A tyrosine on a helical face of the target, flanked by leucine, methionine and charged residues, lies where the heavy and light chains of this antibody Fv both make contact. The target is the Up-regulated during septation protein 1 domain-containing protein from Trichoderma, possibly a single domain of it.

Target sequence: MASILPGRVTEERMMQIRAKSKLREKLVQVVEKVEERLQIVYEQMELLRQRRFEIDRQIITYDQRLRLRGEVQDNMAARKVEADELREQLAVAIHELEDYDDMMQSRAPKHLYSTTPEAGYRY

Starting antibody: VH: QVQLVQSGAEVKKPGSSVKVSCKASGYTVIFNATSWVRQAPGQGLEYLGIIGFKYGTTNYNEKFKGRVTITADKSTSTAYMELSSLRSEDTAVYYCAREQKFGDYPEDAMDVWGQGTMVTVSS VL: DVVMTQSPLSLPVTLGQPASISCRSSQSLDDDIYPTQLYWFQQRPGQSPRRLIYKVSNRDSGVPDRFSGSGSGTDFTLKISRVEAEDVGVYYCMQGLHFPYTFGQGTKLEIK

Folding the sequences together gives this model.
């Protein structure tokens, strides 16, 4: 048999490439999920702004207007807190993805998978 | 390292077009946008427009609408700005800058700038 | 377009002394959804602009703490507590709330 059995080494290498691709895909999915939730929160705040405008145009008593405006204000404050938390999560998720990409770029030319201590690179 | 590297200086005749490139590295462009700003010699800064990498969405300063076209190529992490029907008053340094954007508002505007591209339009 | 007006346009300062730059917008930059989109940039001679302050008062990484920003509504200020030789350059405010984004005219800071 003149040929080396094809695929075993290549198949293991392809499995490692797929595993690394799957990790990156998960990191991207985390960013996209947080972005999507943040978009929903901003849309909720735009609707609350519209609701406040509508309340101000209604022919209602002063006490009714004050109560309705207060409800909008409280909900807006809650949405702003949620948005701040999501922005922080988004920054962390993007940073983790970028750290991953930097690590893969700096290691790809020189070393096999990171079992060798010689590489010494970390973030 | 976050970096924006622009194409080299250009000398153009009135009536022609110029296309400036802006290559991003050190970050994930699909979660960002690129803005374009110009500065005539001895003058201030003037905003031209923006492109998001994920969907290619653009918005242009109406002053330049019809003459400016901004495009992006996410496979090369490169944005392009083309200005047509050049006039002597278009002589300026053209900058690209990174935007972290959410919806129609920048989340964190213009935190990293390119080195600038001098475009000279001689009449 | 929102007009951003800086004052002074020329600012000679003695080394080690404080400096203050005013920026006024033609419309309020207050917003009940978004943080105030007011930014400060420094352009040293022969260089690209560099962001110093984002969203009124937040210093960027690597910006010395002698720089501070403040303000609300239509009135904003950049302060340098003790001017150093490396602070020479032109300073721009920018609003990023109303498209197109607009810059002030610039304030040229010089050591006298």
């Amino acid at each position: 048999m003149a040929s080396i059995l094809p695929g075993r080494v290549t198949e293991e290498r392809m499995m490692q490439i797929r595993a690394k691709s799957k990790l990156r895909e998960k990191l991207v999915q985390v960013v996209e999920k947080v972005e999507e939730r943040l978009q929903i929160v901003y849309e909720q705040m735009e609707l609350l702004r519209q609701r406040r405008f509508e309340i101000d145009r209604q022919i209602i008593t002063y006490d009714q207007r004050l109560r309705l405006r207060g409800e909008v204000q409280d909900n807006m404050a809650a949405r702003k807190v949620e948005a701040d938390e999501l922005r922080e999560q988004l920054a962390v998720a993007i940073h983790e993805l970028e750290d991953y990409d930097d690590m893969m770029q700096s290691r790809a030319p020189k070393h096999l998978y990171s079992t060798t201590p010689e590489a010494g690179y970390r973030y | 390292q976050v970096q924006l590297v622009q194409s080299g200086a250009e000398v153009k005749k009135p009536g022609s077009s110029v296309k400036v490139s802006c290559k991003a590295s050190g970050y994930t462009v699909i979660f960002n946008a690129t803005s374009w700003v110009r500065q005539a010699p001895g003058q201030g800064l003037e905003y031209l427009g923006i492109i998001g990498f994920k969907y290619g969405t653009t918005n242009y300063n109406e002053k330049f609408k019809g003459r400016v076209t901004i495009t992006a190529d996410k496979s090369t992490s490169t944005a392009y700005m083309e200005l047509s029907s050049l006039r002597s008053e278009d002589t300026a340094v053209y900058y690209c800058a990174r935007e972290q954007k959410f919806g129609d508002y920048p989340e964190d505007a213009m935190d990293v700038w390119g080195q600038g591209t001098m475009v000279t339009v001689s009449s | 377009d929102v007009v951003m007006t800086q004052s002074p346009l020329s600012l000679p300062v003695t080394l080690g002394q404080p400096a203050s730059i005013s920026c006024r917008s033609s419309q309020s930059l207050d917003d009940d959804i978004y943080p105030t989109q007011l930014y400060w940039f420094q352009q040293r001679p022969g260089q690209s602009p560099r962001r110093l302050i984002y969203k009124v008062s937040n210093r960027d990484s690597g910006v010395p703490d002698r720089f501070s920003g403040s303000g609300s509504g239509t009135d904003f200020t950049l302060k340098i507590s003790r001017v150093e030789a490396e602070d020479v350059g032109v300073y721009y405010c920018m609003q990023g709330l109303h498209f197109p984004y607009t810059f002030g005219q610039g304030t040229k800071l010089e050591i006298k």

All structures and outcomes here are computed predictions, with no experiment behind them. Antibody residues carry H: or L: and are numbered sequentially along each chain; unprefixed residues belong to the target.

At the start, H:Phe102, L:Ile33 and L:Tyr34 surround that tyrosine, Tyr42. To one side, H:Thr28 and H:Phe31 rest against Leu97; to the other, L:Asp31 and L:Asp32 pair with Arg49 and Arg52. Each variant is built on, and compared with, the best design so far, called the template.

With tyrosine in place of H:Asn32, predicted binding is better. The asparagine has no stable contact, while the ring just grazes Ile94 and Glu98. The antibody also shifts on the target, so this light touch may not be the whole explanation. The change enters the template.

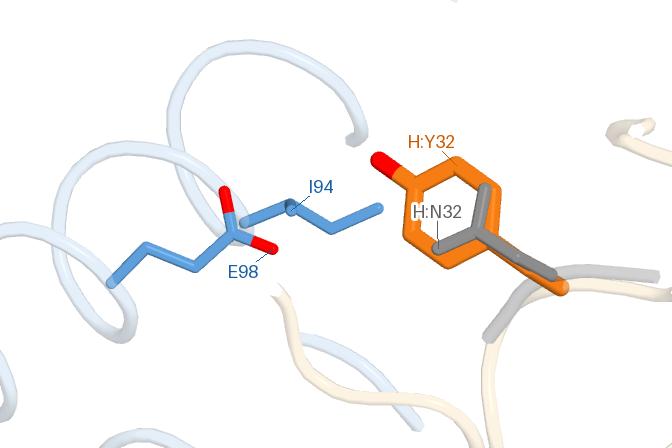
Tyrosine (orange) in place of H:Asn32 (gray), with target residues Ile94 and Glu98 in blue. Only one of the repeated predictions is pictured each time, with dashes for its possible hydrogen bonds; the text goes by what most predictions agree on, which may be fewer bonds.

If phenylalanine stands in place of H:Thr28, affinity will probably decrease. The ring keeps Leu97 and reaches Arg24 and Asp101, but a backbone hydrogen bond with Glu98 disappears. Although L:Pro35 gains Arg87, H:Phe31 loses Glu35 and H:Lys54 loses its salt bridge to Glu32, suggesting that the bulk displaces neighbouring loops.

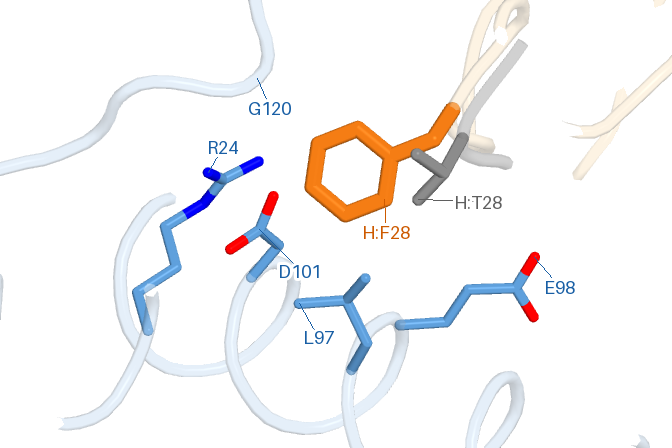
Phenylalanine in place of H:Thr28, near Arg24, Leu97, Glu98 and Asp101.

The variant with valine in place of H:Thr28 is predicted to outperform the template. Valine also gives up the Glu98 bond and keeps Leu97, and L:Pro35 again meets Arg87, but now the neighbouring contacts survive. A nonpolar group of threonine's size seems to suit this leucine, and valine is carried forward.

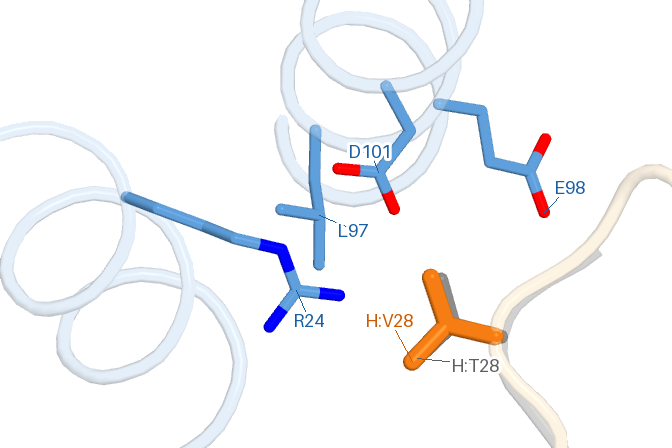
Valine in place of H:Thr28, near Arg24, Leu97, Glu98 and Asp101.

With asparagine in place of H:Arg98 and tyrosine in place of L:Ile33, modelled binding is far worse. The antibody can no longer be placed reliably, so its new contacts are unknown. The isoleucine nestles among Tyr42, Met45, Glu46, Arg49 and Met76, where tyrosine may be too large. The arginine has no persistent target contact but could support its loop, so either change may be responsible.

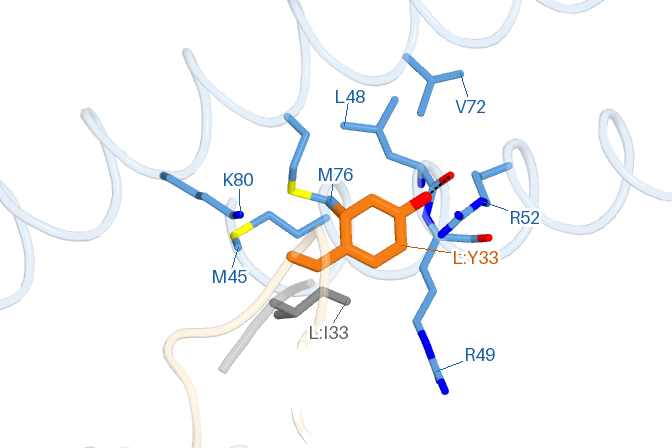
Tyrosine in place of L:Ile33, with Met45, Arg49, Arg52 and Met76 among the residues shown.

Given threonine in place of H:Val28 and glutamate in place of L:Asp31, affinity will probably fall sharply. Both positions keep their partners, Leu97 and Arg49 respectively, yet H:Lys54 parts from Glu35, L:Ile33 from Met76 and L:Pro35 from Arg87. Threonine undoes an earlier gain, and the longer acid may hold its salt bridge only by nudging the interface.

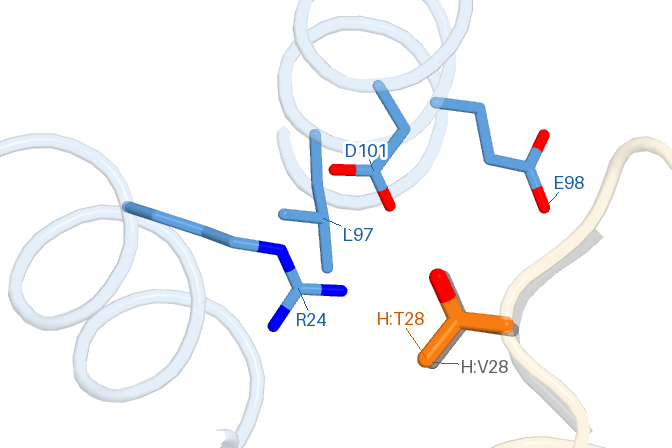
Threonine in place of H:Val28, near Arg24, Leu97, Glu98 and Asp101.

The variant with leucine in place of H:Gly103 and glutamate in place of L:Asp32 is computed to perform on par with the template. Leucine lies against Gln39 and Tyr42, where glycine only brushes Gln39. Glutamate keeps the links to Arg52 and Lys80 and adds a salt bridge to Arg49. The added contacts bring no evident benefit, and neither change is kept.

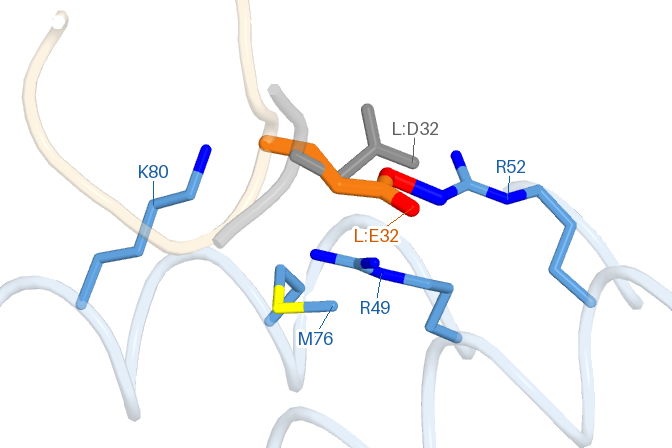
Glutamate in place of L:Asp32, with Arg49, Arg52, Met76 and Lys80.

With threonine in place of L:Asp31, predicted binding is far worse. No dependable arrangement of the complex emerges. A neutral threonine cannot reproduce the aspartate's salt bridge to Arg49, which suggests that this charge pair anchors the light chain.

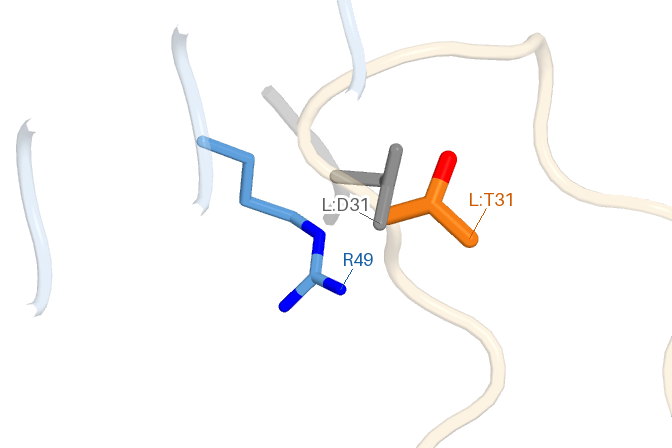
Threonine in place of L:Asp31, beside Arg49.

If leucines stand in place of both H:Phe102 and L:Tyr34, affinity will probably increase. H:Leu102 retains Leu38 and Tyr42, trading Leu90 for Glu35 and Gln39. L:Leu34 stays against Tyr42 but cannot hydrogen-bond to Glu46, a role that H:Tyr105 takes over, while H:Glu107 settles against Tyr42. Links to Glu35 from H:Lys54, Lys80 from L:Asp32 and Met76 from L:Ile33 are lost. Smaller side chains may let the loops fit better around Tyr42, though neither change can be credited alone. Both join the template.

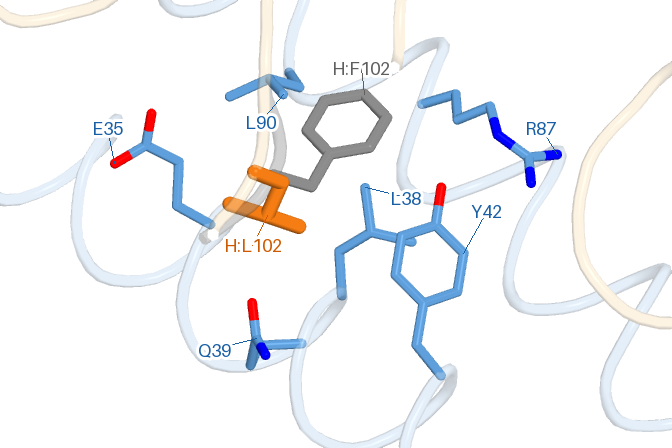
Leucine in place of H:Phe102, with Glu35, Leu38, Gln39, Tyr42 and Leu90.

The variant with valine in place of H:Leu102 and leucine in place of H:Glu107 is expected to perform better than the template. Valine keeps only Glu35 and Gln39, while the new leucine covers Leu38, Tyr42 and Arg87. The glutamate's hydrogen bond to Tyr42 and salt bridge to Arg87 vanish, and L:Asp32 regains its backbone bond with Lys80. Nonpolar cover may be worth more here than the polar links it replaces. The two changes are kept together.

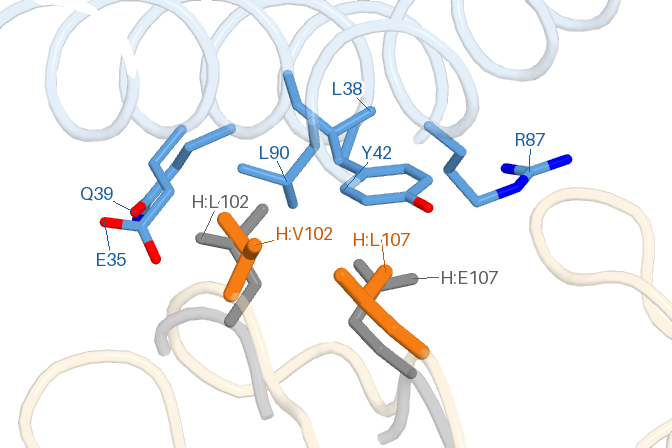
Valine in place of H:Leu102 and leucine in place of H:Glu107, with Glu35, Leu38, Gln39, Tyr42 and Arg87.

With phenylalanine in place of H:Tyr32, modelled binding is essentially unaffected. Either ring leans on Ile94, so the hydroxyl appears to contribute little. The template keeps tyrosine.

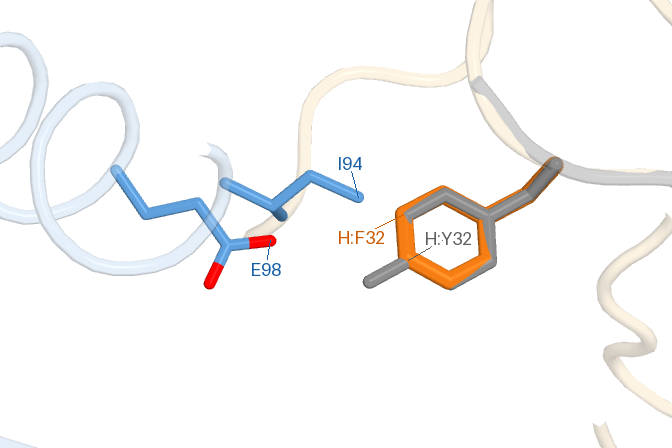
Phenylalanine in place of H:Tyr32, beside Ile94 and Glu98.

Given methionine in place of L:Ile33 and aspartate in place of L:Pro35, affinity will probably stay put. Methionine holds Tyr42, Met45 and Arg49 but loses Glu46. Aspartate exchanges proline's contact with Arg87 for salt bridges to Lys80 and Arg87, but sits near the like-charged Asp84. Meanwhile L:Asp32 swaps its Lys80 bond for a bridge to Arg49. Gains and costs may cancel, and the template stands.

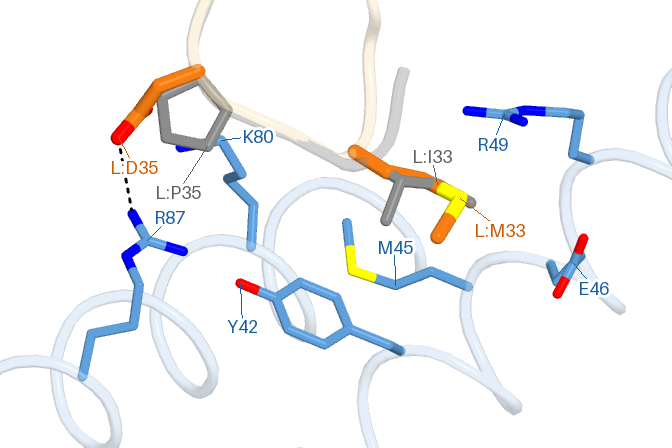
Methionine in place of L:Ile33 and aspartate in place of L:Pro35, with Tyr42, Met45, Glu46, Arg49, Lys80 and Arg87.

The variant with only glutamate in place of L:Asp32 is predicted to match the template. It preserves the Arg52 salt bridge and the Lys80 backbone bond, and also lies along Arg49. This position seems to accept either acid, and aspartate stays.

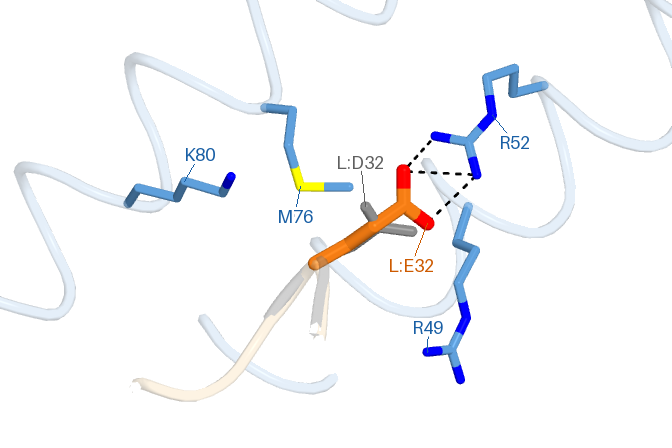
Glutamate in place of L:Asp32, among Arg49, Arg52, Met76 and Lys80.

With histidine in place of H:Val28 and phenylalanine in place of L:Ile33, computed binding is far worse. Histidine still meets Leu97, but phenylalanine leaves Tyr42 and Glu46 for Met76, keeping Met45 and Arg49. L:Asp32 also touches Met76 and loses Lys80, and H:Val102 loses Glu35. Rings may fit poorly at both positions, though their shares of the loss cannot be separated.

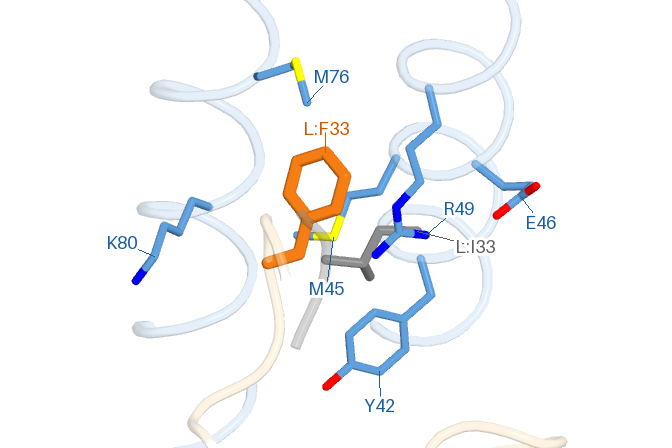
Phenylalanine in place of L:Ile33, with Tyr42, Met45, Glu46, Arg49 and Met76.

If methionine stands in place of H:Gln100 and tyrosine in place of L:Asp32, affinity will probably decrease. Methionine presses against Leu90 and Ile94, which glutamine only skims. Tyrosine contacts Arg49 and Met76 and retains the Lys80 bond, but the Arg52 salt bridge is gone and L:Pro35 leaves Arg87. The lost charge pair plausibly outweighs the added packing, and both changes are dropped.

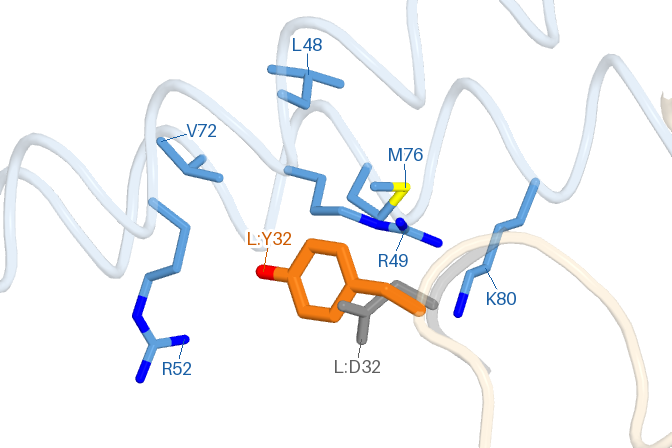
Tyrosine in place of L:Asp32, with Arg49, Arg52, Met76 and Lys80 among the residues shown.

The best design overall carries H:Val28, H:Tyr32, H:Val102, H:Leu107 and L:Leu34. It is predicted to bind far better than the starting antibody, and its interface is modelled with confidence.

Final antibody: VH: QVQLVQSGAEVKKPGSSVKVSCKASGYVVIFYATSWVRQAPGQGLEYLGIIGFKYGTTNYNEKFKGRVTITADKSTSTAYMELSSLRSEDTAVYYCAREQKVGDYPLDAMDVWGQGTMVTVSS VL: DVVMTQSPLSLPVTLGQPASISCRSSQSLDDDILPTQLYWFQQRPGQSPRRLIYKVSNRDSGVPDRFSGSGSGTDFTLKISRVEAEDVGVYYCMQGLHFPYTFGQGTKLEIK

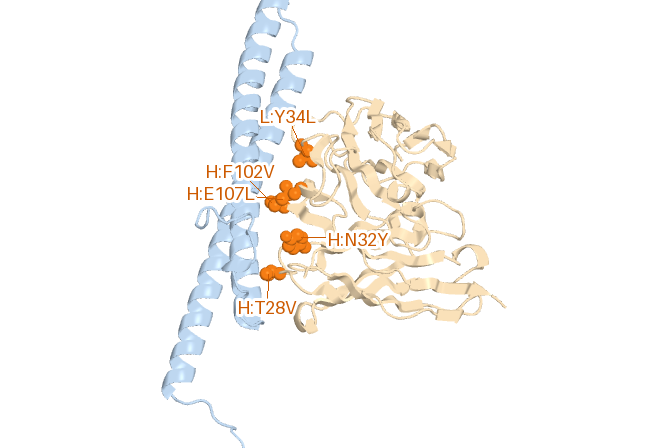
The final complex, with the target in pale blue, the antibody in pale orange and side chains that differ from the start as orange spheres.

Against this target, the predictions favor aliphatic side chains along the helix bearing Tyr42. H:Leu107, L:Ile33 and L:Leu34 enclose that ring alongside H:Tyr105, with H:Val102 nearby at Glu35 and Gln39. Toward Leu97 and Ile94, they favor a small nonpolar residue at H:28 and an aromatic ring at H:32. H:Phe31 and the salt bridge from H:Lys54 to Glu32 complete this side, though neither is varied. Facing Arg49 and Arg52, they favor negative charge: aspartate at L:31 and either acid at L:32.

The models argue against removing the acid at L:31 or placing a large ring at H:28. On the weaker evidence of paired changes, they also discourage lengthening L:Asp31, neutralizing L:Asp32 or putting an aromatic residue at L:33. Extra contacts alone do not ensure better predicted binding, so each change is best judged by its effect on the whole interface.